# Shaping a nanobody against a family 2 glycosyl transferase

The starting design is a nanobody that sits with all three CDR loops against its target, a family 2 glycosyl transferase.

Target sequence: MVSCTVCMIAKNEGPYLLEWVAYYRSLGFTKIVVYENNSTDRSAGILRKLASRKYIQHRTWKLGKYESPQITAYEDMVSRAETDWLLFVDCDEFLVMNKGSLFSMLEHIHPETDISAIGINWRVFGSSSNLVSDGRPVIERFVRASEPNFEANKHLKSFLRVGSIGAAIDMHLSDVTGRVVYADGSPLELESRGRASEIKFDVAQMNHYFGKTPEEYANKMLRGQGGAGENNHLKYWYNQELFQYHDRNEIEDLGALAHLDSVRSFIRENA

Starting nanobody: EVQLVESGGGLVQAGGSLRLSCVASGILSNLDTMAWYRQPPGNERDWVATIFLELAFYADSVKGRFTVSRDNAKNTLYLQMNSLEPEDTATYYCWDENRYIWGQGTLVTVSS

Here is the predicted structure of the unmutated complex.
């Protein structure tokens, strides 16, 4: 049976971690691995509890002063990978299968051993006119997305065949030795690293909930992603224009709601 | 290993223009968050501009005078600097936020 690991690195994602884990569990991943990078909120405690219950593997990730936390954690994940396939996703990214299951996609593609990566196009989701968080899951609150041809949707998150991953690890598409395909197995042409020439959502898409509500976005700005010191750049440019760019509310998209009951049950059981 | 190499610095009179380049040894894309910083003599490094996706962001002191852009086919980040003032005198650095990599810097001197 084809196996796949999903991997994320988290910092200060406490409000979102139970939902994210519940969601990716419901997709049927063989392993869920979460790296945790010096959080100051409840993130580490939540992850330790989930790991003690064997829902995830939790790895505390200590940051070198001049090292990228995300790149170095993902390099560590590649060095340890034990499954056939590996997917790197952010805490605000949710894989949606539009046709078939995760397993059916992997079983279809895996036998073609020269295929090294499966590119999944972003689908950017806006605030759905919500101003503040009301405590409901992200997938329930945000149900409006960009038009399909929004340029940012050309960007990928990629399944990687573990034996084919090269030296250059990347959050969107790592260097690979073989072919890159869409989720339907058709050839994928890159405009640039991590960016496909065409957008395809017929089999799968990667919902990207970057901005969420204005309240949640403002909190993200105040905390920064790297904290003080060498990572202060986010405090200067992480602004309202970036929120507005991602606040795409043109099309109703309910696909992630297929997982809502499982997510709610898991959150209730593990809260 | 990705490396960043800046060029285009030099001596220019106030009111003049310069275009800085930052060539990356790796392949760039719109997914890379790239930035320009500058370090005036005897001072700390200050943020100048950032480019991410199709968006560009600027410090207040340079907004309207400086333009950041990139050409992914050439793996190059640019900073077009117009209406230069003596206060713009600094060593200018390219920064790859995703990989935490600085370039070596290129010196810009604006004379009165």
């Amino acid at each position: 049976m084809v196996s796949c690991t999903v991997c994320m690195i988290a910092k200060n994602e406490g409000p979102y971690l139970l939902e994210w884990v519940a969601y990716y569990r419901s997709l049927g991943f063989t392993k869920i691995v979460v790296y945790e990078n010096n959080s100051t909120d409840r993130s580490a405690g939540i992850l330790r509890k989930l790991a003690s219950r064997k829902y995830i593997q939790h790895r505390t990730w200590k940051l070198g002063k001049y090292e990228s936390p995300q790149i170095t954690a993902y390099e560590d994940m590649v060095s340890r990978a034990e499954t056939d396939w590996l997917l790197f996703v952010d805490c605000d990214e949710f894989l949606v299968m539009n046709k078939g299951s995760l397993f059916s996609m992997l079983e279809h593609i895996h036998p073609e051993t020269d295929i090294s990566a499966i590119g999944i196009n972003w689908r950017v989701f806006g605030s759905s006119s919500n101003l503040v968080s009301d405590g409901r899951p992200v997938i329930e609150r945000f149900v409006r997305a960009s038009e399909p041809n929004f340029e940012a949707n050309k960007h990928l998150k990629s399944f990687l065949r573990v034996g084919s991953i090269g030296a250059a690890i990347d959050m969107h598409l790592s260097d690979v030795t073989g072919r890159v395909v869409y989720a339907d197995g058709s050839p994928l042409e890159l405009e640039s690293r991590g960016r496909a020439s065409e957008i395809k959502f017929d089999v799968a898409q990667m919902n990207h909930y970057f901005g969420k509500t204005p309240e949640e976005y403002a909190n993200k700005m105040l905390r920064g992603q790297g904290g003080a010191g060498e990572n202060n750049h986010l405090k200067y440019w992480y602004n309202q224009e970036l929120f507005q760019y991602h606040d795409r509310n043109e099309i109703e998209d309910l696909g992630a709601l297929a997982h809502l009951d499982s997510v709610r049950s898991f959150i209730r059981e593990n809260a | 290993e990705v490396q960043l190499v800046e060029s285009g610095g030099g001596l220019v009179q106030a009111g003049g223009s310069l275009r800085l380049s930052c060539v990356a040894s790796g392949i760039l894309s719109n997914l890379d968050t790239m930035a320009w910083y500058r370090q005036p003599p005897g001072n700390e490094r200050d943020w100048v501009a950032t480019i991410f996706l199709e968006l560009a962001f600027y410090a207040d002191s340079v907004k309207g005078r400086f333009t950041v852009s990139r050409d992914n086919a050439k793996n190059t980040l640019y900073l077009q600097m117009n209406s230069l003032e003596p206060e713009d005198t600094a060593t200018y650095y390219c920064w790859d936020e995703n990989r935490y990599i600085w370039g070596q810097g290129t010196l810009v001197t604006v004379s009165s």

All structures and binding effects here are computed, and none has been tested by experiment. Numbering runs sequentially along each chain, without an antibody scheme.

In CDR1, Leu31 lies against the target's Trp122, His155, His172 and Gly194, while Asp32 pairs with target Arg193. CDR2 covers the target's Trp237, Leu242 and Tyr245. In CDR3, Glu97 bonds to target His233, Arg99 pairs with target Asp170, and Tyr100 rests along the target loop from Tyr66 to Pro69.

Each variant is built from and compared with the template, meaning the best design so far.

## Contacts across the three loops

How would you describe the impact of E54I+E97L on binding? Strongly negative, the prediction says. In the template, Glu54 touches target Tyr245 near the like-charged target Glu151, and Glu97 hydrogen-bonds to target His233. Isoleucine would remove the repulsion, but leucine cannot keep the bond. The variant has no reliable placement, so its contacts cannot show which change matters.

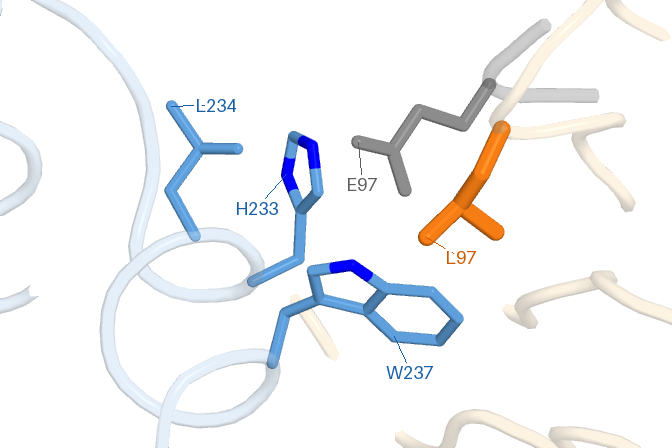
E97L beside target His233, Leu234 and Trp237, with the old side chain gray, the new one orange and target residues blue. These views use one predicted model apiece and draw its polar contacts as dashes; some don't hold up in repeat predictions, and the text doesn't count them.

Evaluate D32S+Y100L: better binder, worse binder, or equivalent? A far worse binder, as modeled. Serine lacks the charge that pairs Asp32 with target Arg193, and leucine lacks the ring that Tyr100 lays along target Tyr66 to Pro69. Either loss could be responsible, but the new complex is too uncertain to interpret.

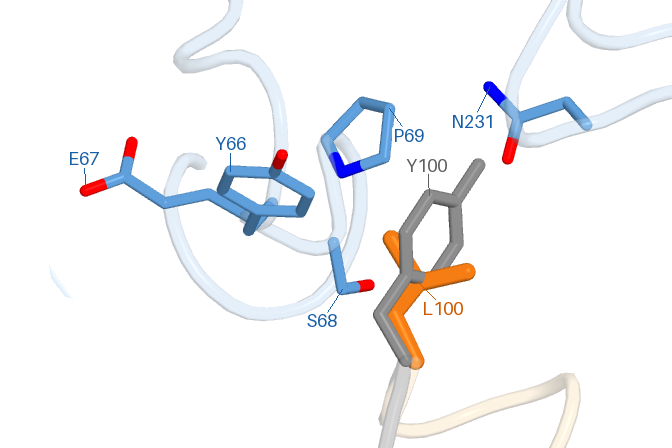
Y100L laid onto the earlier design's pose, with target Tyr66, Glu67, Ser68, Pro69 and Asn231.

Relative to the template, is L31T+F57K a tighter or a looser binder? Much looser, by prediction. Threonine offers less nonpolar surface than Leu31 brings to target Trp122, His155 and His172. Lysine puts a flexible, charged chain where Phe57 covers target Trp237, Asn239, Glu241 and Leu242. Lost packing is plausible, though no trustworthy binding arrangement emerges to confirm it.

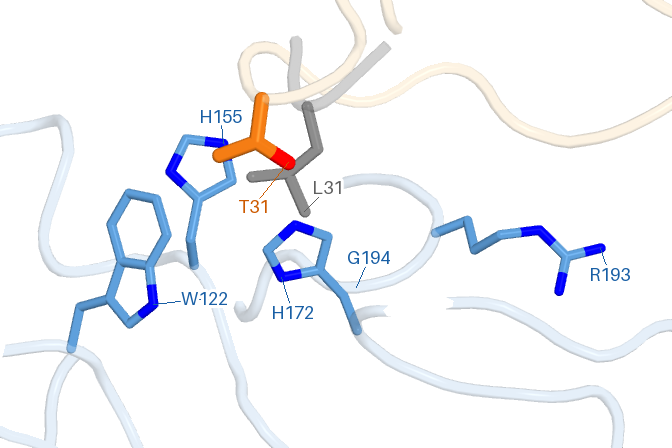
L31T with target Trp122, His155, His172, Arg193 and Gly194.

## CDR1, CDR2 and the target's histidine patch

Is it true that S29F+L31P would leave binding unaffected? No, predicted binding rises. Ser29 hydrogen-bonds to the backbone of target Arg193, whereas Phe29 only grazes that residue. Pro31 gives up leucine's place on target Trp122, His155 and His172 and meets target Arg195. Elsewhere, binder Asp32 gains a hydrogen bond to target His172, and binder Tyr37 and Trp95 reach target Ala228 and Gly229.

Proline may hold CDR1 in a useful shape, but neither change can be credited alone. Both pass into the template.

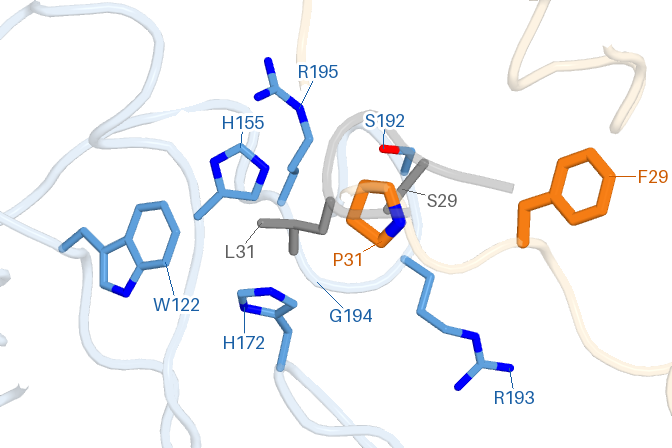
S29F+L31P with target Trp122, His155, His172 and Ser192 through Arg195.

What impact would you expect L53Y to have on binding? Positive, most likely, according to the prediction. The template's Leu53 touches target His155. Tyr53 keeps that contact, extends to target Trp122 and His172, and hydrogen-bonds to His172, which loses its bond to binder Asp32. Next door, binder Glu54 gains a hydrogen bond to target His155 and a salt bridge with target Arg195.

A ring with a polar tip appears to suit a patch that is both aromatic and able to hydrogen-bond. L53Y joins S29F+L31P in the template.

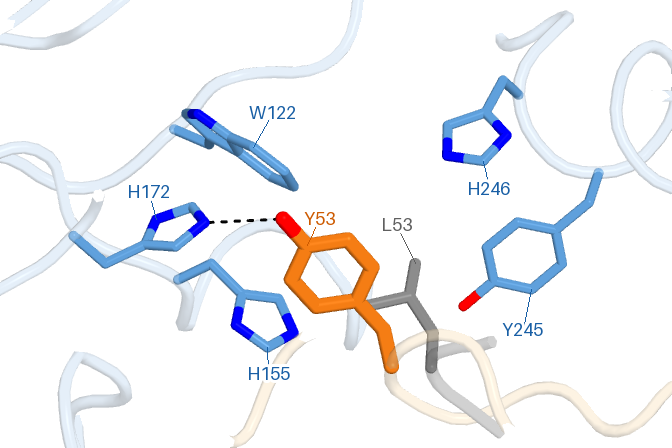
L53Y with target Trp122, His155, His172, Tyr245 and His246.

## CDR2 on the helix, CDR3 on the loops

Does L55V make a better, worse or equivalent binder? A far worse one, as computed. Both leucine and valine touch Tyr245 on a target helix, so the local contact does not explain the drop. Farther away, binder Phe52 gains packing, but binder Glu97 loses its bond to target His233 and binder Tyr37 leaves target Ala228. The shorter, beta-branched valine may alter how the nanobody sits.

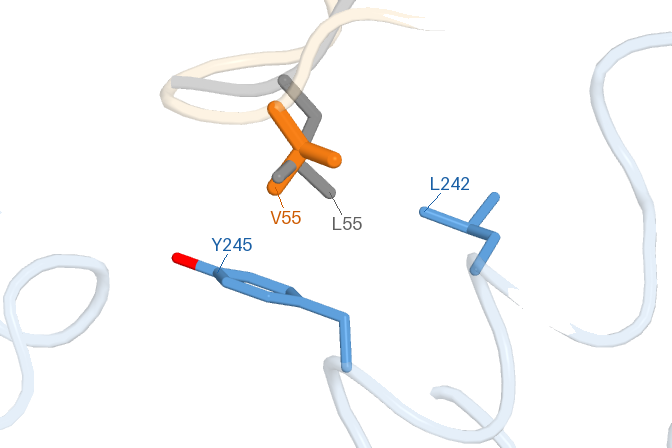
L55V with target Leu242 and Tyr245.

Is Y100D tighter or looser than the template? It is predicted to be much looser. Tyr100 spans two target loops, touching Glu67, Ser68 and Pro69 on one and Gly229, Asn231 and His233 on the other. Asp100 merely brushes target Asn231 and His233, and binder Tyr37 and Trp95 lose their packing too. Aspartate seems too small and polar to fill this space.

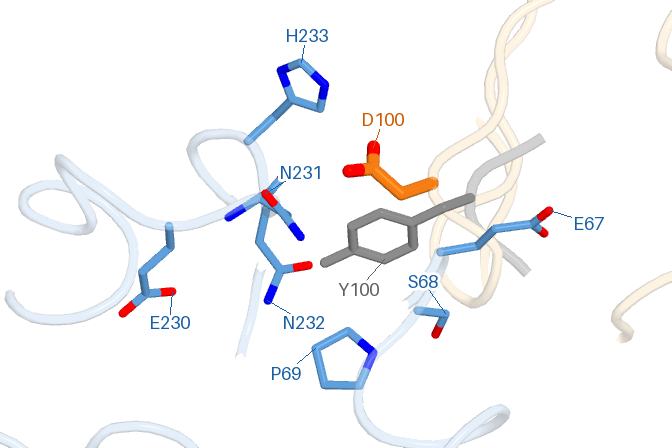
Y100D with target Glu67 through Pro69 and Glu230 through His233.

Would F29L+L55V leave binding as it is? No, modeled binding drops sharply. Leu29, like Phe29, hardly reaches target Arg193, and Val55 retains leucine's contact with target Tyr245. Binder Tyr37 and Trp95 come away from target Ala228 and Gly229. Since L55V alone fares very poorly, it could account for the result, leaving the effect of F29L unknown.

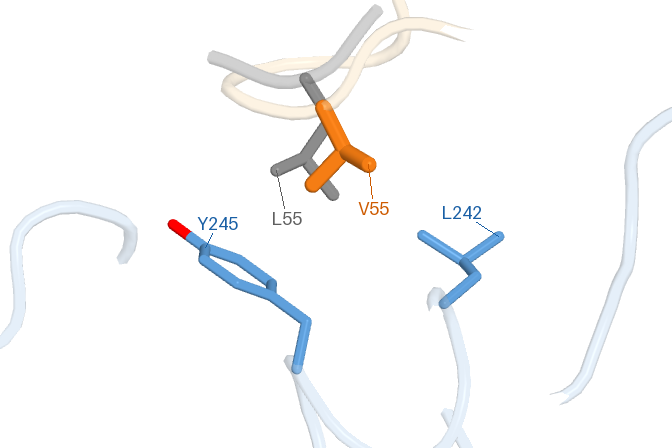
L55V, within the F29L+L55V variant, beside target Leu242 and Tyr245.

How would you describe the effect of E97T? Strongly negative for predicted binding. Glu97 hydrogen-bonds to target His233 and lies against target Trp237. Thr97 still touches His233 but makes neither interaction, and binder Glu54 loses its bond to target His155. Threonine can form hydrogen bonds, so the shortfall may lie in reach or charge.

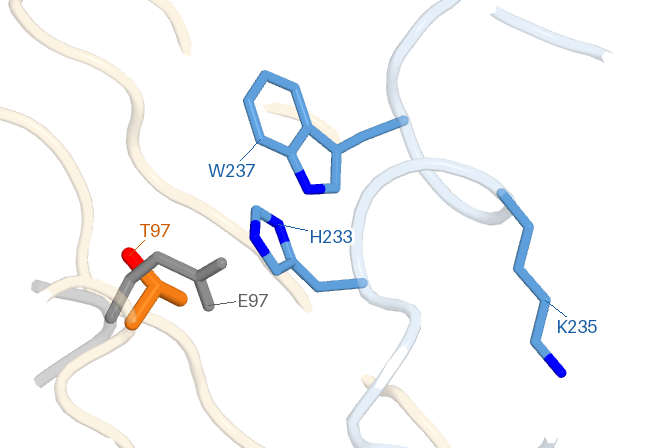
E97T with target His233, Lys235 and Trp237.

Evaluate L55F: better, worse or equivalent? Far worse in computed binding. Where Leu55 meets target Tyr245, Phe55 also reaches target Leu242 and His246. Yet binder Phe57, Glu97 and Trp102 lose contact with target Glu241, Trp237 and Gly229, respectively. Extra local packing may come at the expense of the wider fit. Taken with L55V, this suggests that leucine's particular size and shape matter.

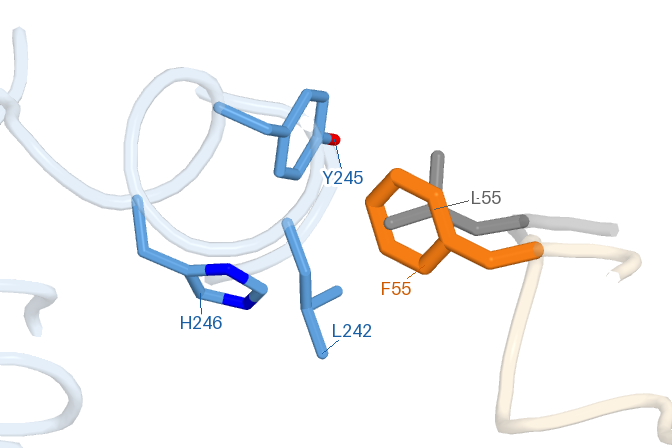
L55F with target Leu242, Tyr245 and His246.

## Polar and aromatic contacts of CDR2 and CDR3

Does E54D+R99Q bind more tightly or more loosely than the template? Much more loosely, by prediction. Glu54 bonds to target His155 and Arg195, while Arg99 pairs with target Asp170 and hydrogen-bonds to the backbone of target Ile169. Aspartate keeps the charge with less reach, and glutamine is neutral. Both salt bridges may suffer, but the variant cannot be positioned with confidence.

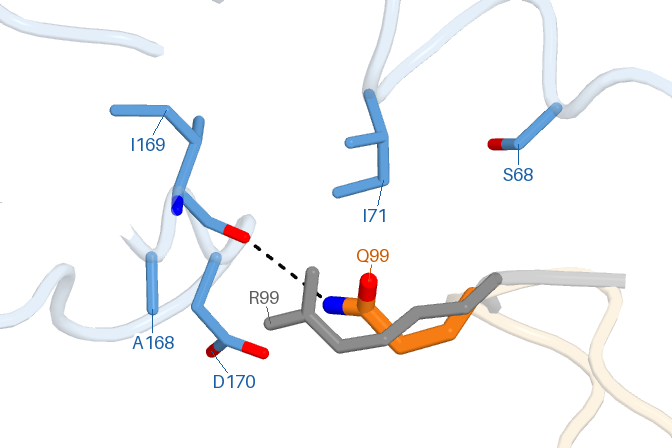
R99Q with target Ser68, Ile71 and Ala168 through Asp170.

Is it true that Y53L+Y100P would make no difference to binding? No, a large drop is expected. Leu53 touches target Ala152, His155 and Tyr245, giving up tyrosine's hold on Trp122 and His172. Of the contacts made by Tyr100, proline keeps only target Glu67 and Ser68. The nanobody shifts, and its Glu54 loses its bonds to target His155 and Arg195. Undoing the favorable L53Y and removing the bridge between the target loops probably both contribute.

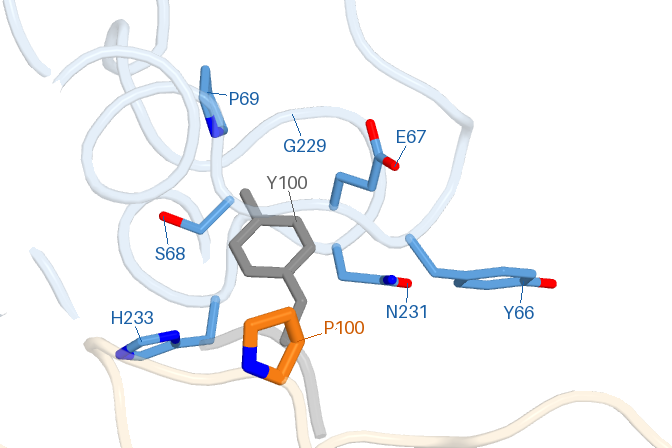
Y100P with target Tyr66 through Pro69, Gly229, Asn231 and His233.

What is the likely impact of E97Q+N98F on binding? Negative, as modeled. Gln97 loses glutamate's hydrogen bond and only skims target His233, Leu234 and Trp237. Phe98 keeps the backbone bond to target Ser68 and the contact with target Met171 made by Asn98, adding target Gln70, Ile71 and Asp170. Together with E97T, this hints that the charge at position 97 matters, though the separate effect of N98F is unknown.

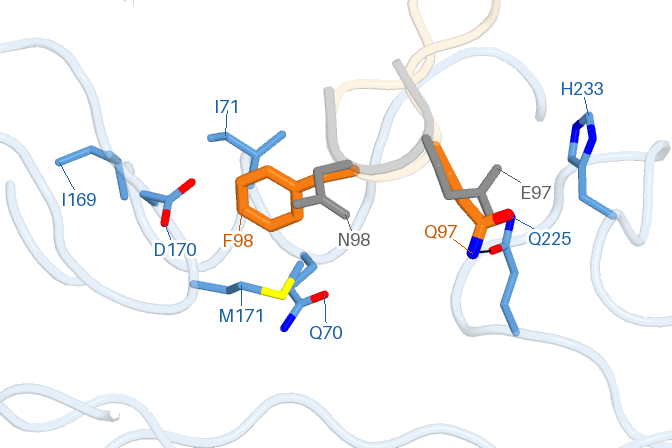
E97Q+N98F with target Gln70, Ile71, Ile169 through Met171, Gln225 and His233.

Is Y53K a better binder, a worse binder, or equivalent? It is predicted to be far worse. Lysine preserves tyrosine's packing against target Trp122 and His155 but loses target His172, hydrogen bond included. Binder Glu54 also loses its bond to target His155. A long, charged chain apparently cannot stand in for the ring and hydroxyl.

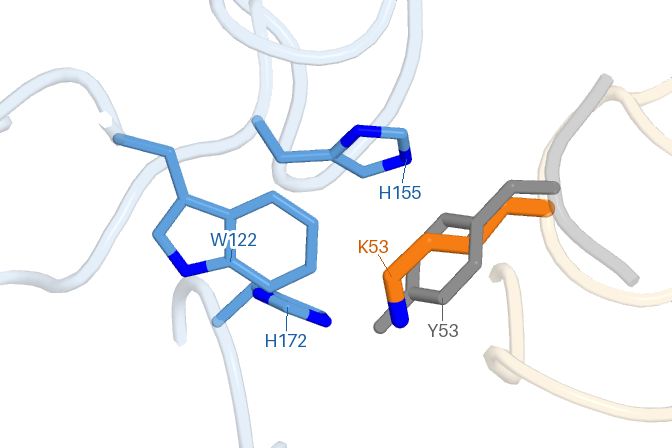
Y53K with target Trp122, His155 and His172.

Compared with the template, is R99M+Y100S tighter or looser? Much looser, as computed. Met99 rests against target Ala168, Asp170 and Arg193 without arginine's salt bridge or backbone bond. Ser100 bonds to target Ser68 and touches target Ile71, but no longer spans the loops as Tyr100 does. The nanobody moves, and its Tyr53 loses the packing on target Trp122 and the bond to target His172. These CDR3 residues may therefore help position CDR2.

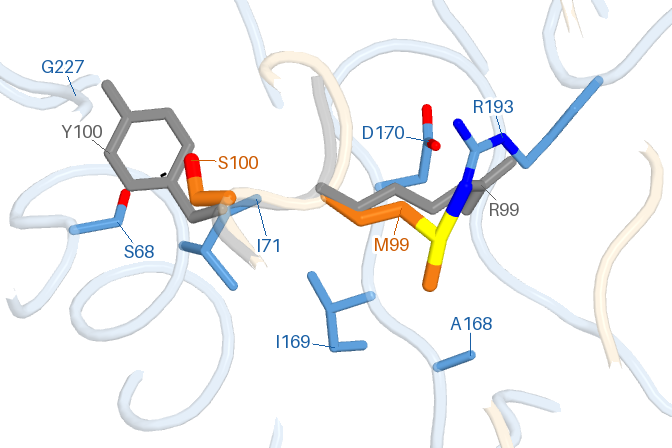
R99M+Y100S, with the old binder laid onto the new pose, near target Ser68, Ile71, Asp170 and Arg193.

Would Y53S leave binding unaffected? No, predicted binding falls steeply. In place of tyrosine's packing and hydrogen bond, Ser53 makes only glancing contact with target His155 and Arg195. Binder Pro31 now meets target His155 and His172, but binder Glu54 and Glu97 lose their hydrogen bonds. A hydroxyl seems insufficient without the ring that carries it into the patch.

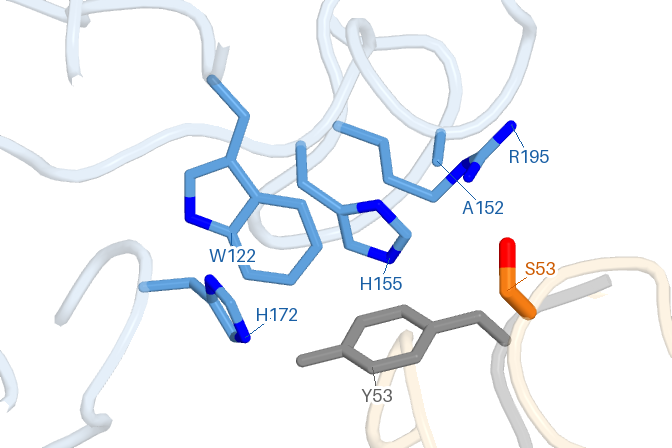
Y53S with target Trp122, Ala152, His155, His172 and Arg195.

## The whole interface

The best design is S29F+L31P+L53Y. It is predicted to bind far better than the starting nanobody, with moderate confidence in its modeled interface.

Final sequence: EVQLVESGGGLVQAGGSLRLSCVASGILFNPDTMAWYRQPPGNERDWVATIFYELAFYADSVKGRFTVSRDNAKNTLYLQMNSLEPEDTATYYCWDENRYIWGQGTLVTVSS

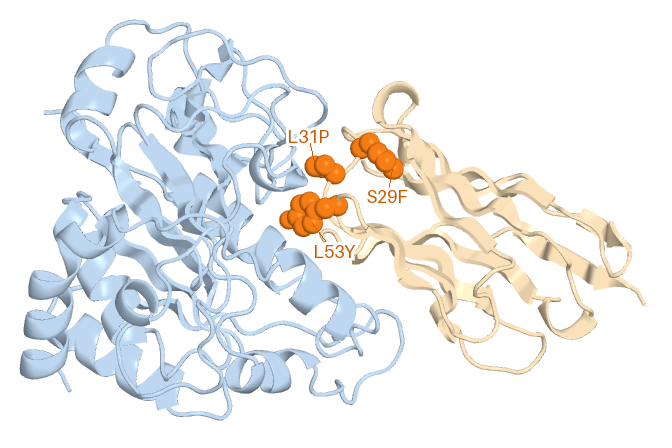
The final complex, with the target pale blue, the binder pale orange and the side chains of S29F+L31P+L53Y as orange spheres.

The predictions favor tyrosine at two binder positions: 53, to cover target Trp122 and His155 and bond to His172, and 100, to bridge the target loops around Ser68 and Asn231. They also favor Leu55 against target Tyr245 and Glu97 reaching target His233. Phe29 and Pro31 are supported as a pair.

Keeping binder Glu54 opposite target Arg195, Arg99 opposite target Asp170, and Phe57 over target Trp237 and Leu242 also looks prudent, although each is replaced only alongside another change.

For predicted affinity, avoid leucine, lysine or serine at binder position 53, valine or phenylalanine at 55, threonine at 97, and aspartate or, less certainly, other nonaromatic residues at 100. This target appears to want aromatic packing and well-placed charges, from side chains that fit without unsettling the neighboring loops.